Reading a nanobody interface one mutation at a time

The target, an archaeal nascent polypeptide-associated complex protein: MFPLSPRELRRQLRRLGISMNELSGVKSVVIDLGTEEIIITNPQVIVISGPGQQKIYQIVGTESKVPKEGVSEVKESITKVEFSEDDIKFVMEQGGVDRVTAIQALKEAGGDIAKALLIIEERKLGRS

The starting binder, a nanobody (VHH): EVQLVESGGGLVQAGGSLRLSCVASGITIAGAILAWYRQPPGNERDWVATIPGSMLMYADSVKGRFTVSRDNAKNTLYLQMNSLEPEDTATYYCWDVALDIWGQGTLVTVSS

Co-folded model of the target and the binder:
Amino acid sequence: MFPLSPRELRRQLRRLGISMNELSGVKSVVIDLGTEEIIITNPQVIVISGPGQQKIYQIVGTESKVPKEGVSEVKESITKVEFSEDDIKFVMEQGGVDRVTAIQALKEAGGDIAKALLIIEERKLGRS
Amino acid sequence: EVQLVESGGGLVQAGGSLRLSCVASGITIAGAILAWYRQPPGNERDWVATIPGSMLMYADSVKGRFTVSRDNAKNTLYLQMNSLEPEDTATYYCWDVALDIWGQGTLVTVSS
């Protein structure tokens, strides 16, 4: 009761349902503003929670604000990270490779057929 | 870097009032759990008050006399001290509980 050391105060806050835990292993925090991002590398992150409250994340670190490359809006819902059987077949035919190789090239290209074909050509020219 | 800086201490007669300020830099105090502690001369630091979101807690010895508030726009925590008594004489510190960061303190002397 008297006196409340810092350690004892933290214990009393926990009894009231208030927790403050460091989130370890955080490499970065990205806050997506749509046309730009705030990036904080190697931050210290504390998660604060209490009864009837949403969690609060206390973030300490140096921020960098960068424009999002090649994106002016967030509304584009169609991505090229997925690919169909037709895409695989096309890459096999145009790249002159088997199915496994076509799939790997498409995965590396993020689903972009043109980029996948470039990856395949680069392998033929440079390496065994 | 995170820093907490207290001010507003001084000499006051018993029954008087003071308002202490704790200005934060490198962190936004909104959502932070902050505490006021005091260290009487020759003694250990003693808890005064805590502000965890909407739940304010005070030590029994200061209840009804001290009020904690914060101004998020100024990133400042306040301690309003009324009806001061000689036993309130101490160096007052603000403390960020989660980060374990203390200010340098501000001295309050209450004379009889």

Residues are numbered sequentially along each chain, not by an antibody scheme. The site on the target has a helical part (Pro6, Leu9, Arg10, Leu13, Leu16), a part built from strands (Met20, Gln44, Ile46, Ile48, Ile56, Gln58, Ile59, Val60), and loop residues such as Leu4, Ser5, Ile18 and Gln53. The binder meets the helical part largely with framework residues and Trp95, while its CDR1 and CDR3 loops reach the strands.

All structures and outcomes here are computed, and no affinity has been measured. Each design is made from, and compared with, the best one so far, called the incumbent.

1. D96F: a worse binder, by prediction. The binder's Asp96, in CDR3, only grazes target Gln58. Phenylalanine replaces a small, charged hydrogen-bond acceptor with a bulky ring, which may be a poor partner for the glutamine amide. The variant has no reliable modelled pose, so this remains an inference, and the starting design stays the incumbent.

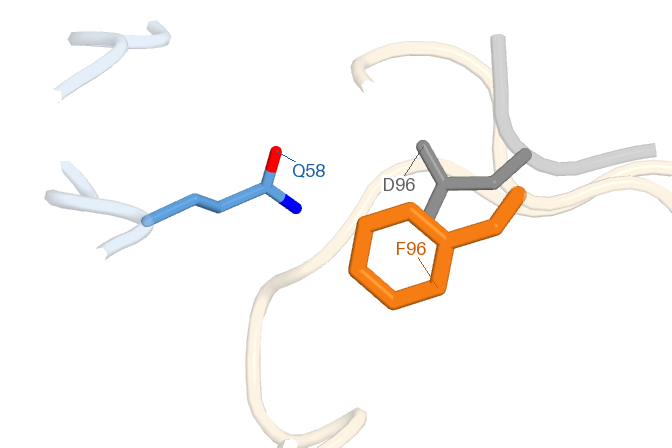
D96F beside target Gln58, with the old side chain in gray, the new one in orange and target residues in blue. The close-ups each come from a single predicted structure, whose polar contacts are dashed; the text counts only contacts that most of the models share.

2. As for A35G + D96T, the binder is predicted to end up binding worse. Its Ala35, in CDR1, lightly brushes target Leu9, and glycine removes that methyl group. Threonine at 96 is polar but lacks the charge and reach of aspartate. With two changes and no dependable pose, neither can take the blame, and both are dropped.

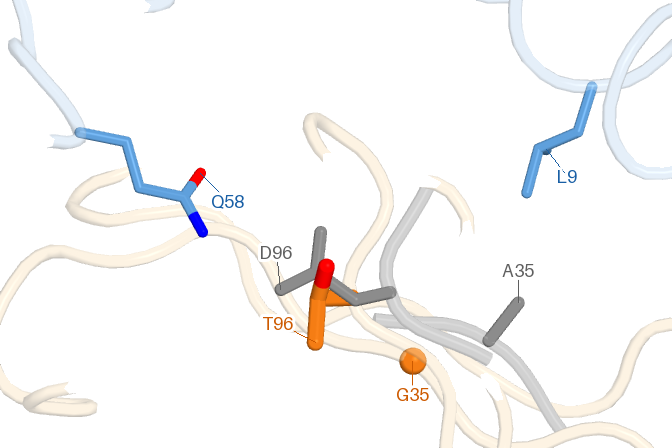
A35G + D96T, with target Leu9 and Gln58.

3. The verdict on the L99E variant: it is expected to bind the target worse. Leu99, in the binder's CDR3, rests against target Gln58 and Val60. The new contacts are uncertain, but a carboxylate is costly to strip of water and would be a poor substitute for leucine against a valine. Leu99 stays.

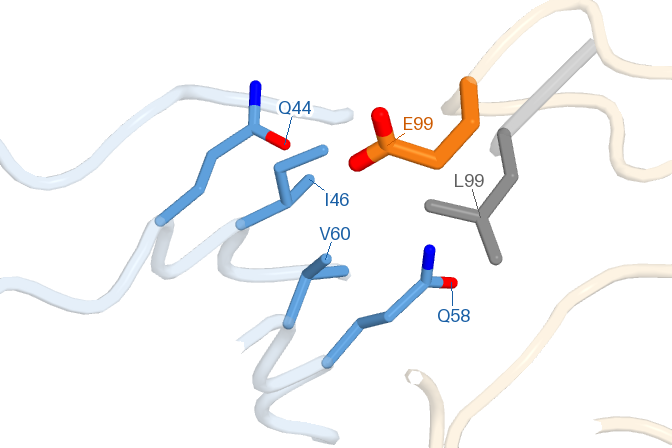
L99E, with target Gln44, Ile46, Gln58 and Val60.

4. V97E may render the binder less potent than the incumbent, according to the prediction. The binder's CDR3 Val97 hydrogen-bonds through its backbone to target Arg10 and lies against both Arg10 and Met20. A salt bridge to the arginine looks tempting, but no trustworthy pose emerges to support one. Putting a charge beside the methionine may cost more than it returns, and the mutation is rejected.

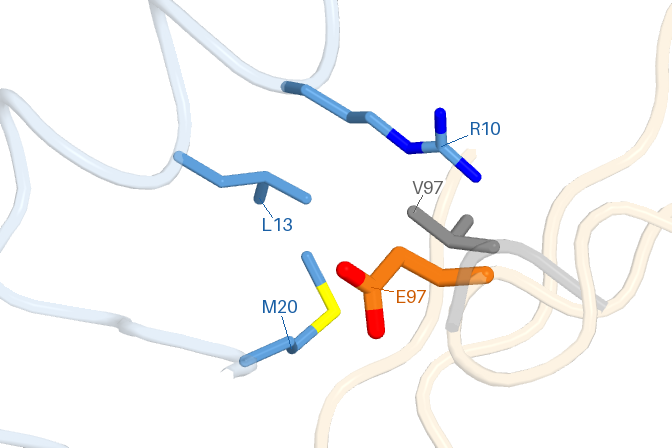
V97E laid onto the incumbent's pose, with target Arg10, Leu13 and Met20.

5. The binder carrying G31T + A98Q underperforms the incumbent in predicted binding. Its Gly31, in CDR1, just reaches target Ile56, while Ala98, in CDR3, nestles against target Met20 and Ile46. Glutamine may be too long and polar for that spot, but the pose is unresolved and the threonine could also contribute. Neither is kept.

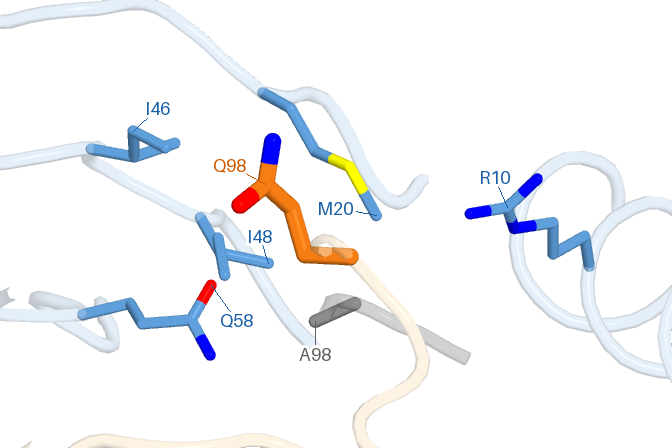
A98Q, with target Arg10, Met20, Ile46, Ile48 and Gln58.

6. If the binder takes on G26A + G31M, its predicted engagement with the target is about the same. Its CDR1 Gly26 has no steady contact to lose, and methionine at 31 could in principle extend toward target Ile56. The variant cannot be placed with confidence, so the tie says little about whether it does. The incumbent stands.

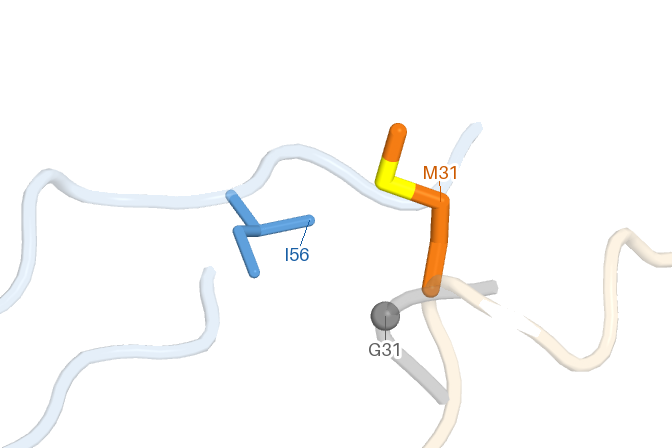
G31M laid onto the incumbent's pose, with target Ile56.

7. G31S + L99K: a worse binder in the computation. Serine adds a hydroxyl near target Ile56, and lysine puts a positive charge where the binder's leucine meets target Gln58 and Val60. No firm pose is available. The result echoes L99E and suggests that neither charge suits position 99, although the serine prevents a clean attribution. Both are discarded.

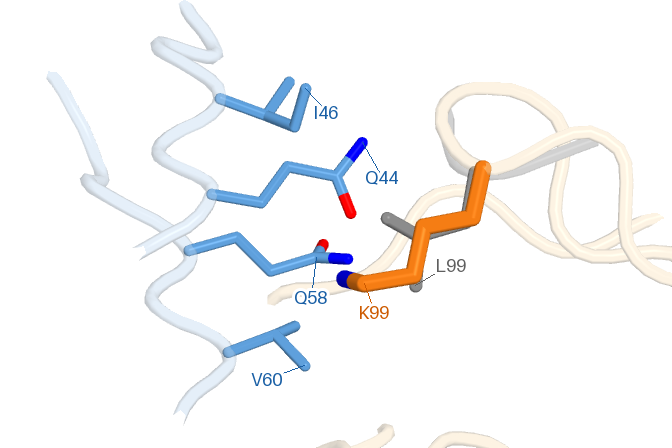
L99K laid onto the incumbent's pose, with target Gln44, Ile46, Gln58 and Val60.

8. With G31E + A98V, the binder again ends up with weaker predicted binding. Valine keeps position 98 nonpolar, but its branch may crowd target Met20 and Ile46, where alanine fits. Alternatively, glutamate may be unwelcome near target Ile56. The uncertain pose cannot separate these explanations, and the pair is set aside.

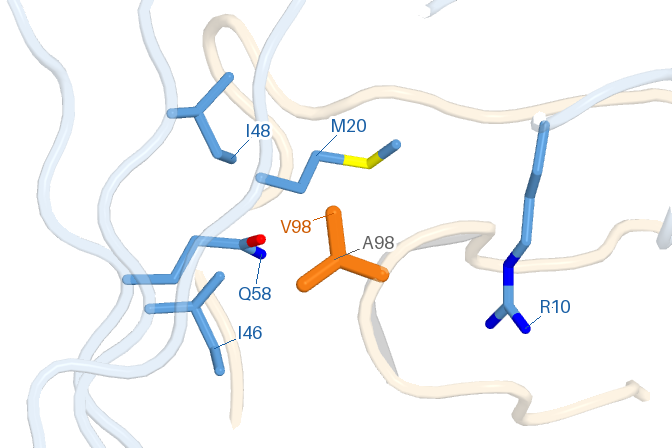
A98V, with target Arg10, Met20, Ile46, Ile48 and Gln58.

9. The verdict on V97Y: it is predicted to bind the target about the same. An aromatic ring could offer target Arg10 and Met20 nonpolar surface, as the binder's valine does, though no reliable pose confirms it. Set beside V97E, this suggests that position 97 tolerates bulk better than negative charge. A tie leaves Val97 in place.

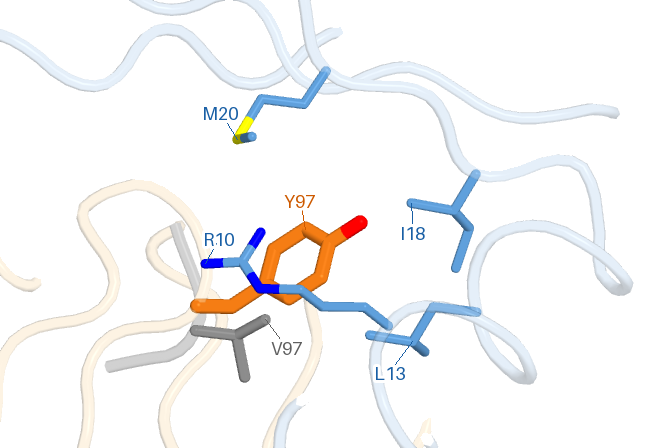
V97Y, with target Arg10, Leu13, Ile18 and Met20.

10. G31Y + V97E may leave the binder less potent than the incumbent, the calculation suggests. Glutamate again replaces the valine that contacts target Arg10 and Met20, and tyrosine adds a ring near target Ile56. The binding geometry is uncertain. Since V97E is unfavorable alone, we learn only that tyrosine does not rescue it, and neither is retained.

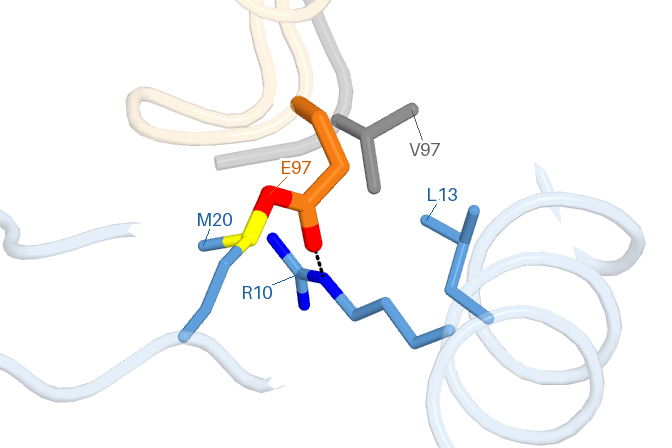
V97E, with target Arg10, Leu13 and Met20.

11. The binder carrying T50S + D100L falls short of the incumbent in modelled binding. Its CDR2 Thr50 skims target Leu9 and Leu13, and its CDR3 Asp100 skims target Arg10. Losing a methyl near the leucines or a negative charge near the arginine could each matter, but such faint contacts and an unresolved pose do not settle it. The starting design remains the incumbent.

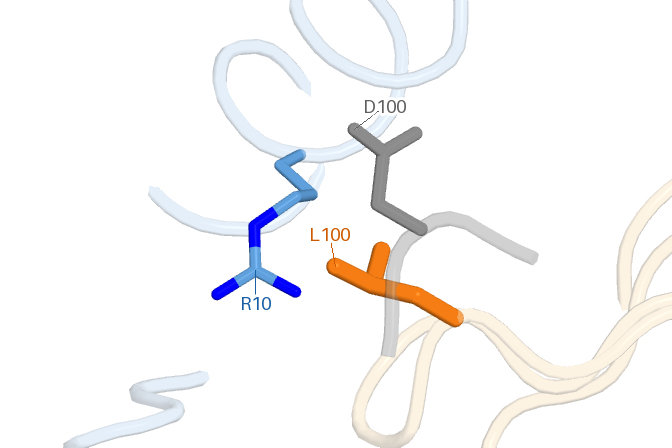
D100L, with target Arg10.

12. If the binder takes on L99F, its predicted engagement is greatly enhanced. Leucine reaches target Gln58 and Val60; phenylalanine keeps these and also covers Gln44, Ile46 and Ile59. The binder's CDR1 gains too, as Ile27 meets target Val60 and the Thr28 backbone hydrogen-bonds to target Gln58. A broad, uncharged ring seems to fill this strand surface, consistent with the poor showing of the charged variants. This design becomes the incumbent.

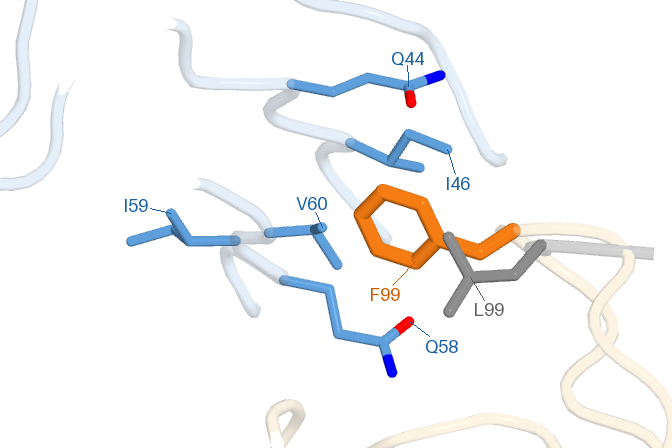
L99F, with target Gln44, Ile46, Gln58, Ile59 and Val60.

13. W95V: essentially no change in predicted binding. The binder's CDR3 Trp95 lies against target Pro6, Leu9 and Arg10, whereas valine makes no steady contact. Other binder residues appear to compensate, with Trp47 and Val97 closing on target Leu9 and Met57 on target Leu13. Meanwhile the Thr28 bond to target Gln58 and the Phe99 contact with target Ile59 disappear. A large contact can evidently be replaceable, but with no net gain Trp95 stays.

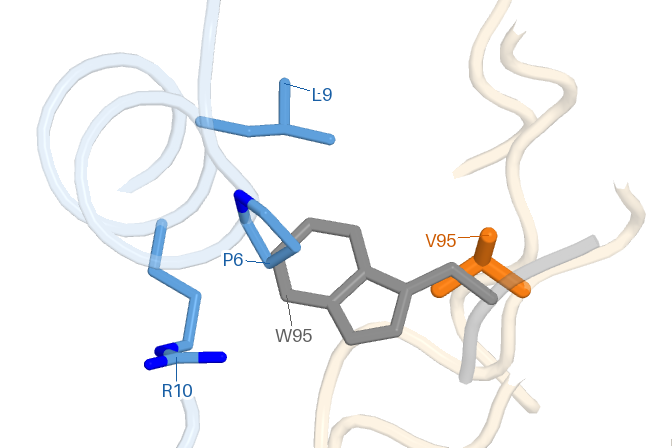
W95V, with target Pro6, Leu9 and Arg10.

14. As for I33V + P52A, the binder is predicted to end up binding better. In CDR1, valine keeps the isoleucine's contacts with target Met20 and Ile48 but gives up Leu13. In CDR2, proline grazes target Ile18, and alanine grazes both Ile18 and Leu13. The binder's Trp47 also gains contact with target Leu9. The smaller residues may let the surfaces settle together, though neither can be credited alone. Both join L99F in the new incumbent.

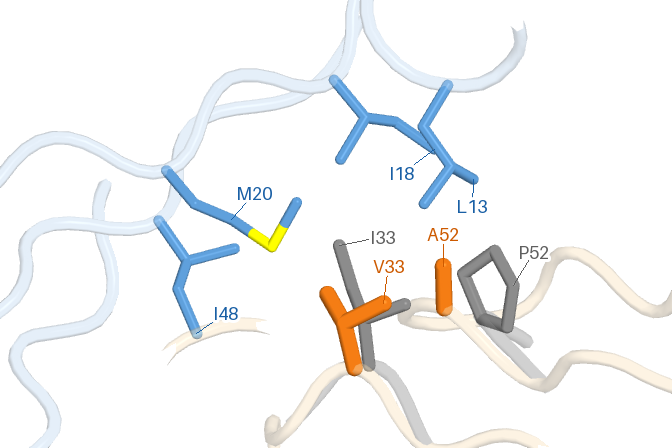
I33V + P52A, with target Leu13, Ile18, Met20 and Ile48.

15. The verdict on G31A: it is expected to bind the target worse. Glycine only brushes target Ile48 and Ile56, and alanine makes firmer contact with Ile56. However, the binder's Ile27 loses target Gln58 and Val60, and its Asp96 loses a hydrogen bond that the incumbent makes to Gln58. The methyl may shift CDR1 in this pose, although the earlier tie involving G31M cautions against a general ban on side chains here. Gly31 is kept.

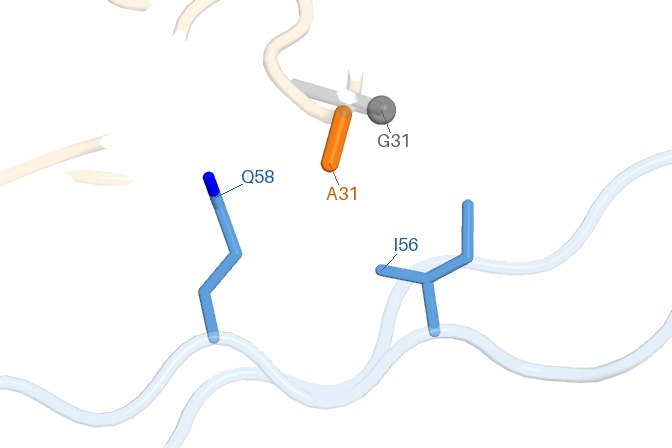
G31A, with target Ile56 and Gln58.

16. A35L is predicted to render the binder far less potent than the incumbent. Its Ala35 only just meets target Leu9, which might suggest room to grow, yet the leucine variant has no credible pose. The larger side chain may collide with the target or disturb neighboring binder residues. A light contact need not mean an empty pocket, and Ala35 stays.

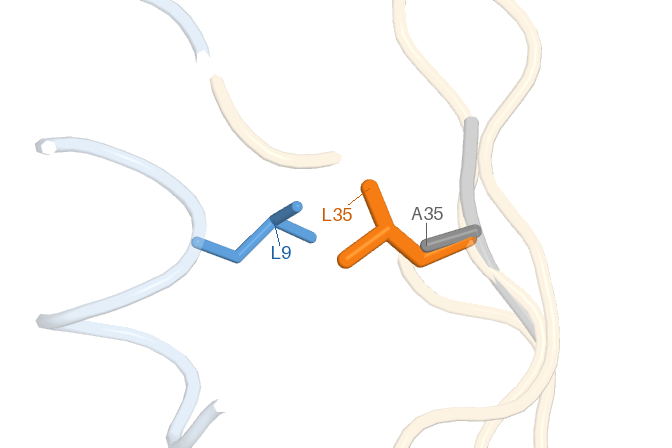
A35L laid onto the incumbent's pose, with target Leu9.

17. The binder carrying T28V + G53V outperforms the incumbent in predicted binding. Position 28 keeps its hydrogen bond to target Gln58, which uses the binder's backbone and so needs no threonine hydroxyl. In CDR2, Gly53 scarcely reaches target Gln53, while valine sits against it. That added packing is a plausible cause, but the two mutations are not tested apart. Both enter the new incumbent.

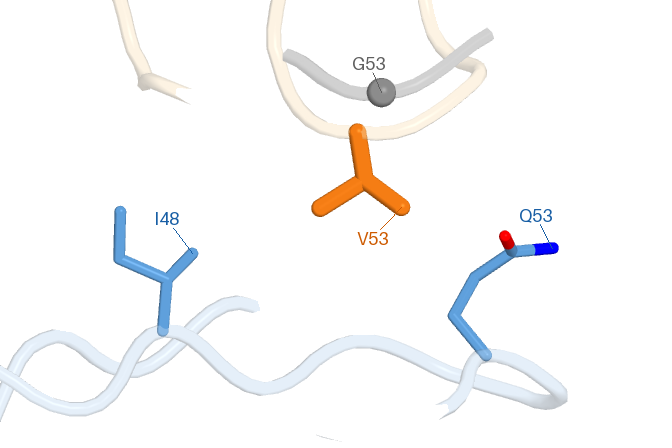
G53V, with target Ile48 and Gln53.

18. If the binder takes on V33T + V97T, its predicted engagement is impaired. Each mutation swaps a methyl for a hydroxyl while keeping nearly the same shape. Both threonines still touch target Met20, but Thr33 loses target Ile48, and Thr97 loses its packing against target Arg10 while retaining the backbone hydrogen bond. Elsewhere, the binder's Ile27 and Asp96 lose target Gln58, and its Met57 loses target Leu16. Added polarity at one or both positions probably loosens the fit, so the valines stay.

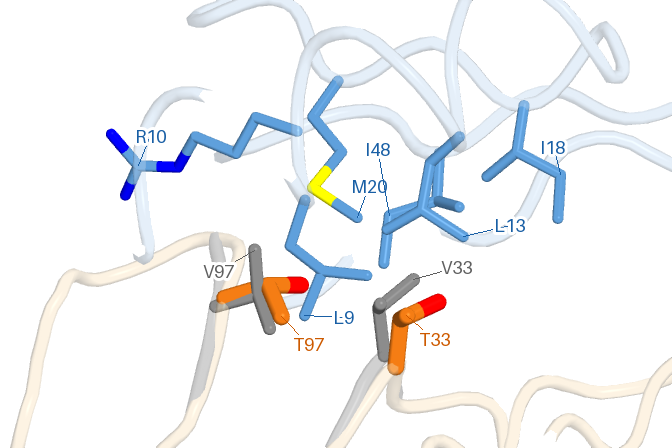
V33T + V97T, with target Leu9, Arg10, Leu13, Ile18, Met20 and Ile48.

The best design overall is design 17, which carries T28V + I33V + P52A + G53V + L99F. Its modelled interface is confident, and it is predicted to bind far better than the start.

Its sequence: EVQLVESGGGLVQAGGSLRLSCVASGIVIAGAVLAWYRQPPGNERDWVATIAVSMLMYADSVKGRFTVSRDNAKNTLYLQMNSLEPEDTATYYCWDVAFDIWGQGTLVTVSS

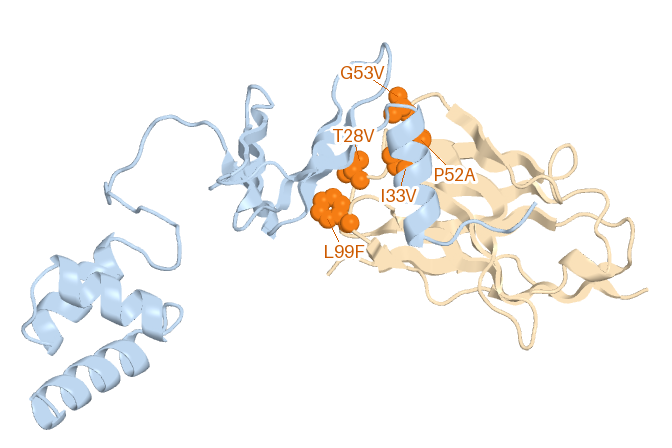
The whole final complex, with the target in pale blue, the binder in pale orange and the side chains that differ from the start as orange spheres.

What does this target want from a binder? The predictions favor nonpolar packing held in register by a few hydrogen bonds. The clearest preference is for an aromatic ring at binder position 99, spread over target Gln44, Ile46 and Gln58 through Val60. Around target Met20, Ile46 and Ile48, they favor compact nonpolar residues: Val33, Val97 and Ala98. Small Ala52 and nonpolar Val53 in CDR2 are also favored, each as half of a pair. Target Gln58 takes hydrogen bonds from the binder's Asp96 and the backbone of residue 28, and target Arg10 bonds to the backbone of residue 97.

Toward the target's N-terminus, binder Tyr37 hydrogen-bonds to the backbone of Leu4 and Ser5, and joins binder Trp47 and Trp102 in covering Leu4, Pro6 and Leu9. Binder Met55 and Met57 cover target Leu16, while binder Val2 and Ile27 cover target Val60. These positions are never mutated, so their roles rest on the modelled structure alone. Binder Trp95 makes broad contact but appears replaceable.

The predictions argue against charge at binder position 99, glutamate at 97, a pair of threonines at 33 and 97, bulk at 35 and replacing Asp96. Glycine at 31 and alanine at 98 remain the safer choices, though much of that evidence comes from paired mutations.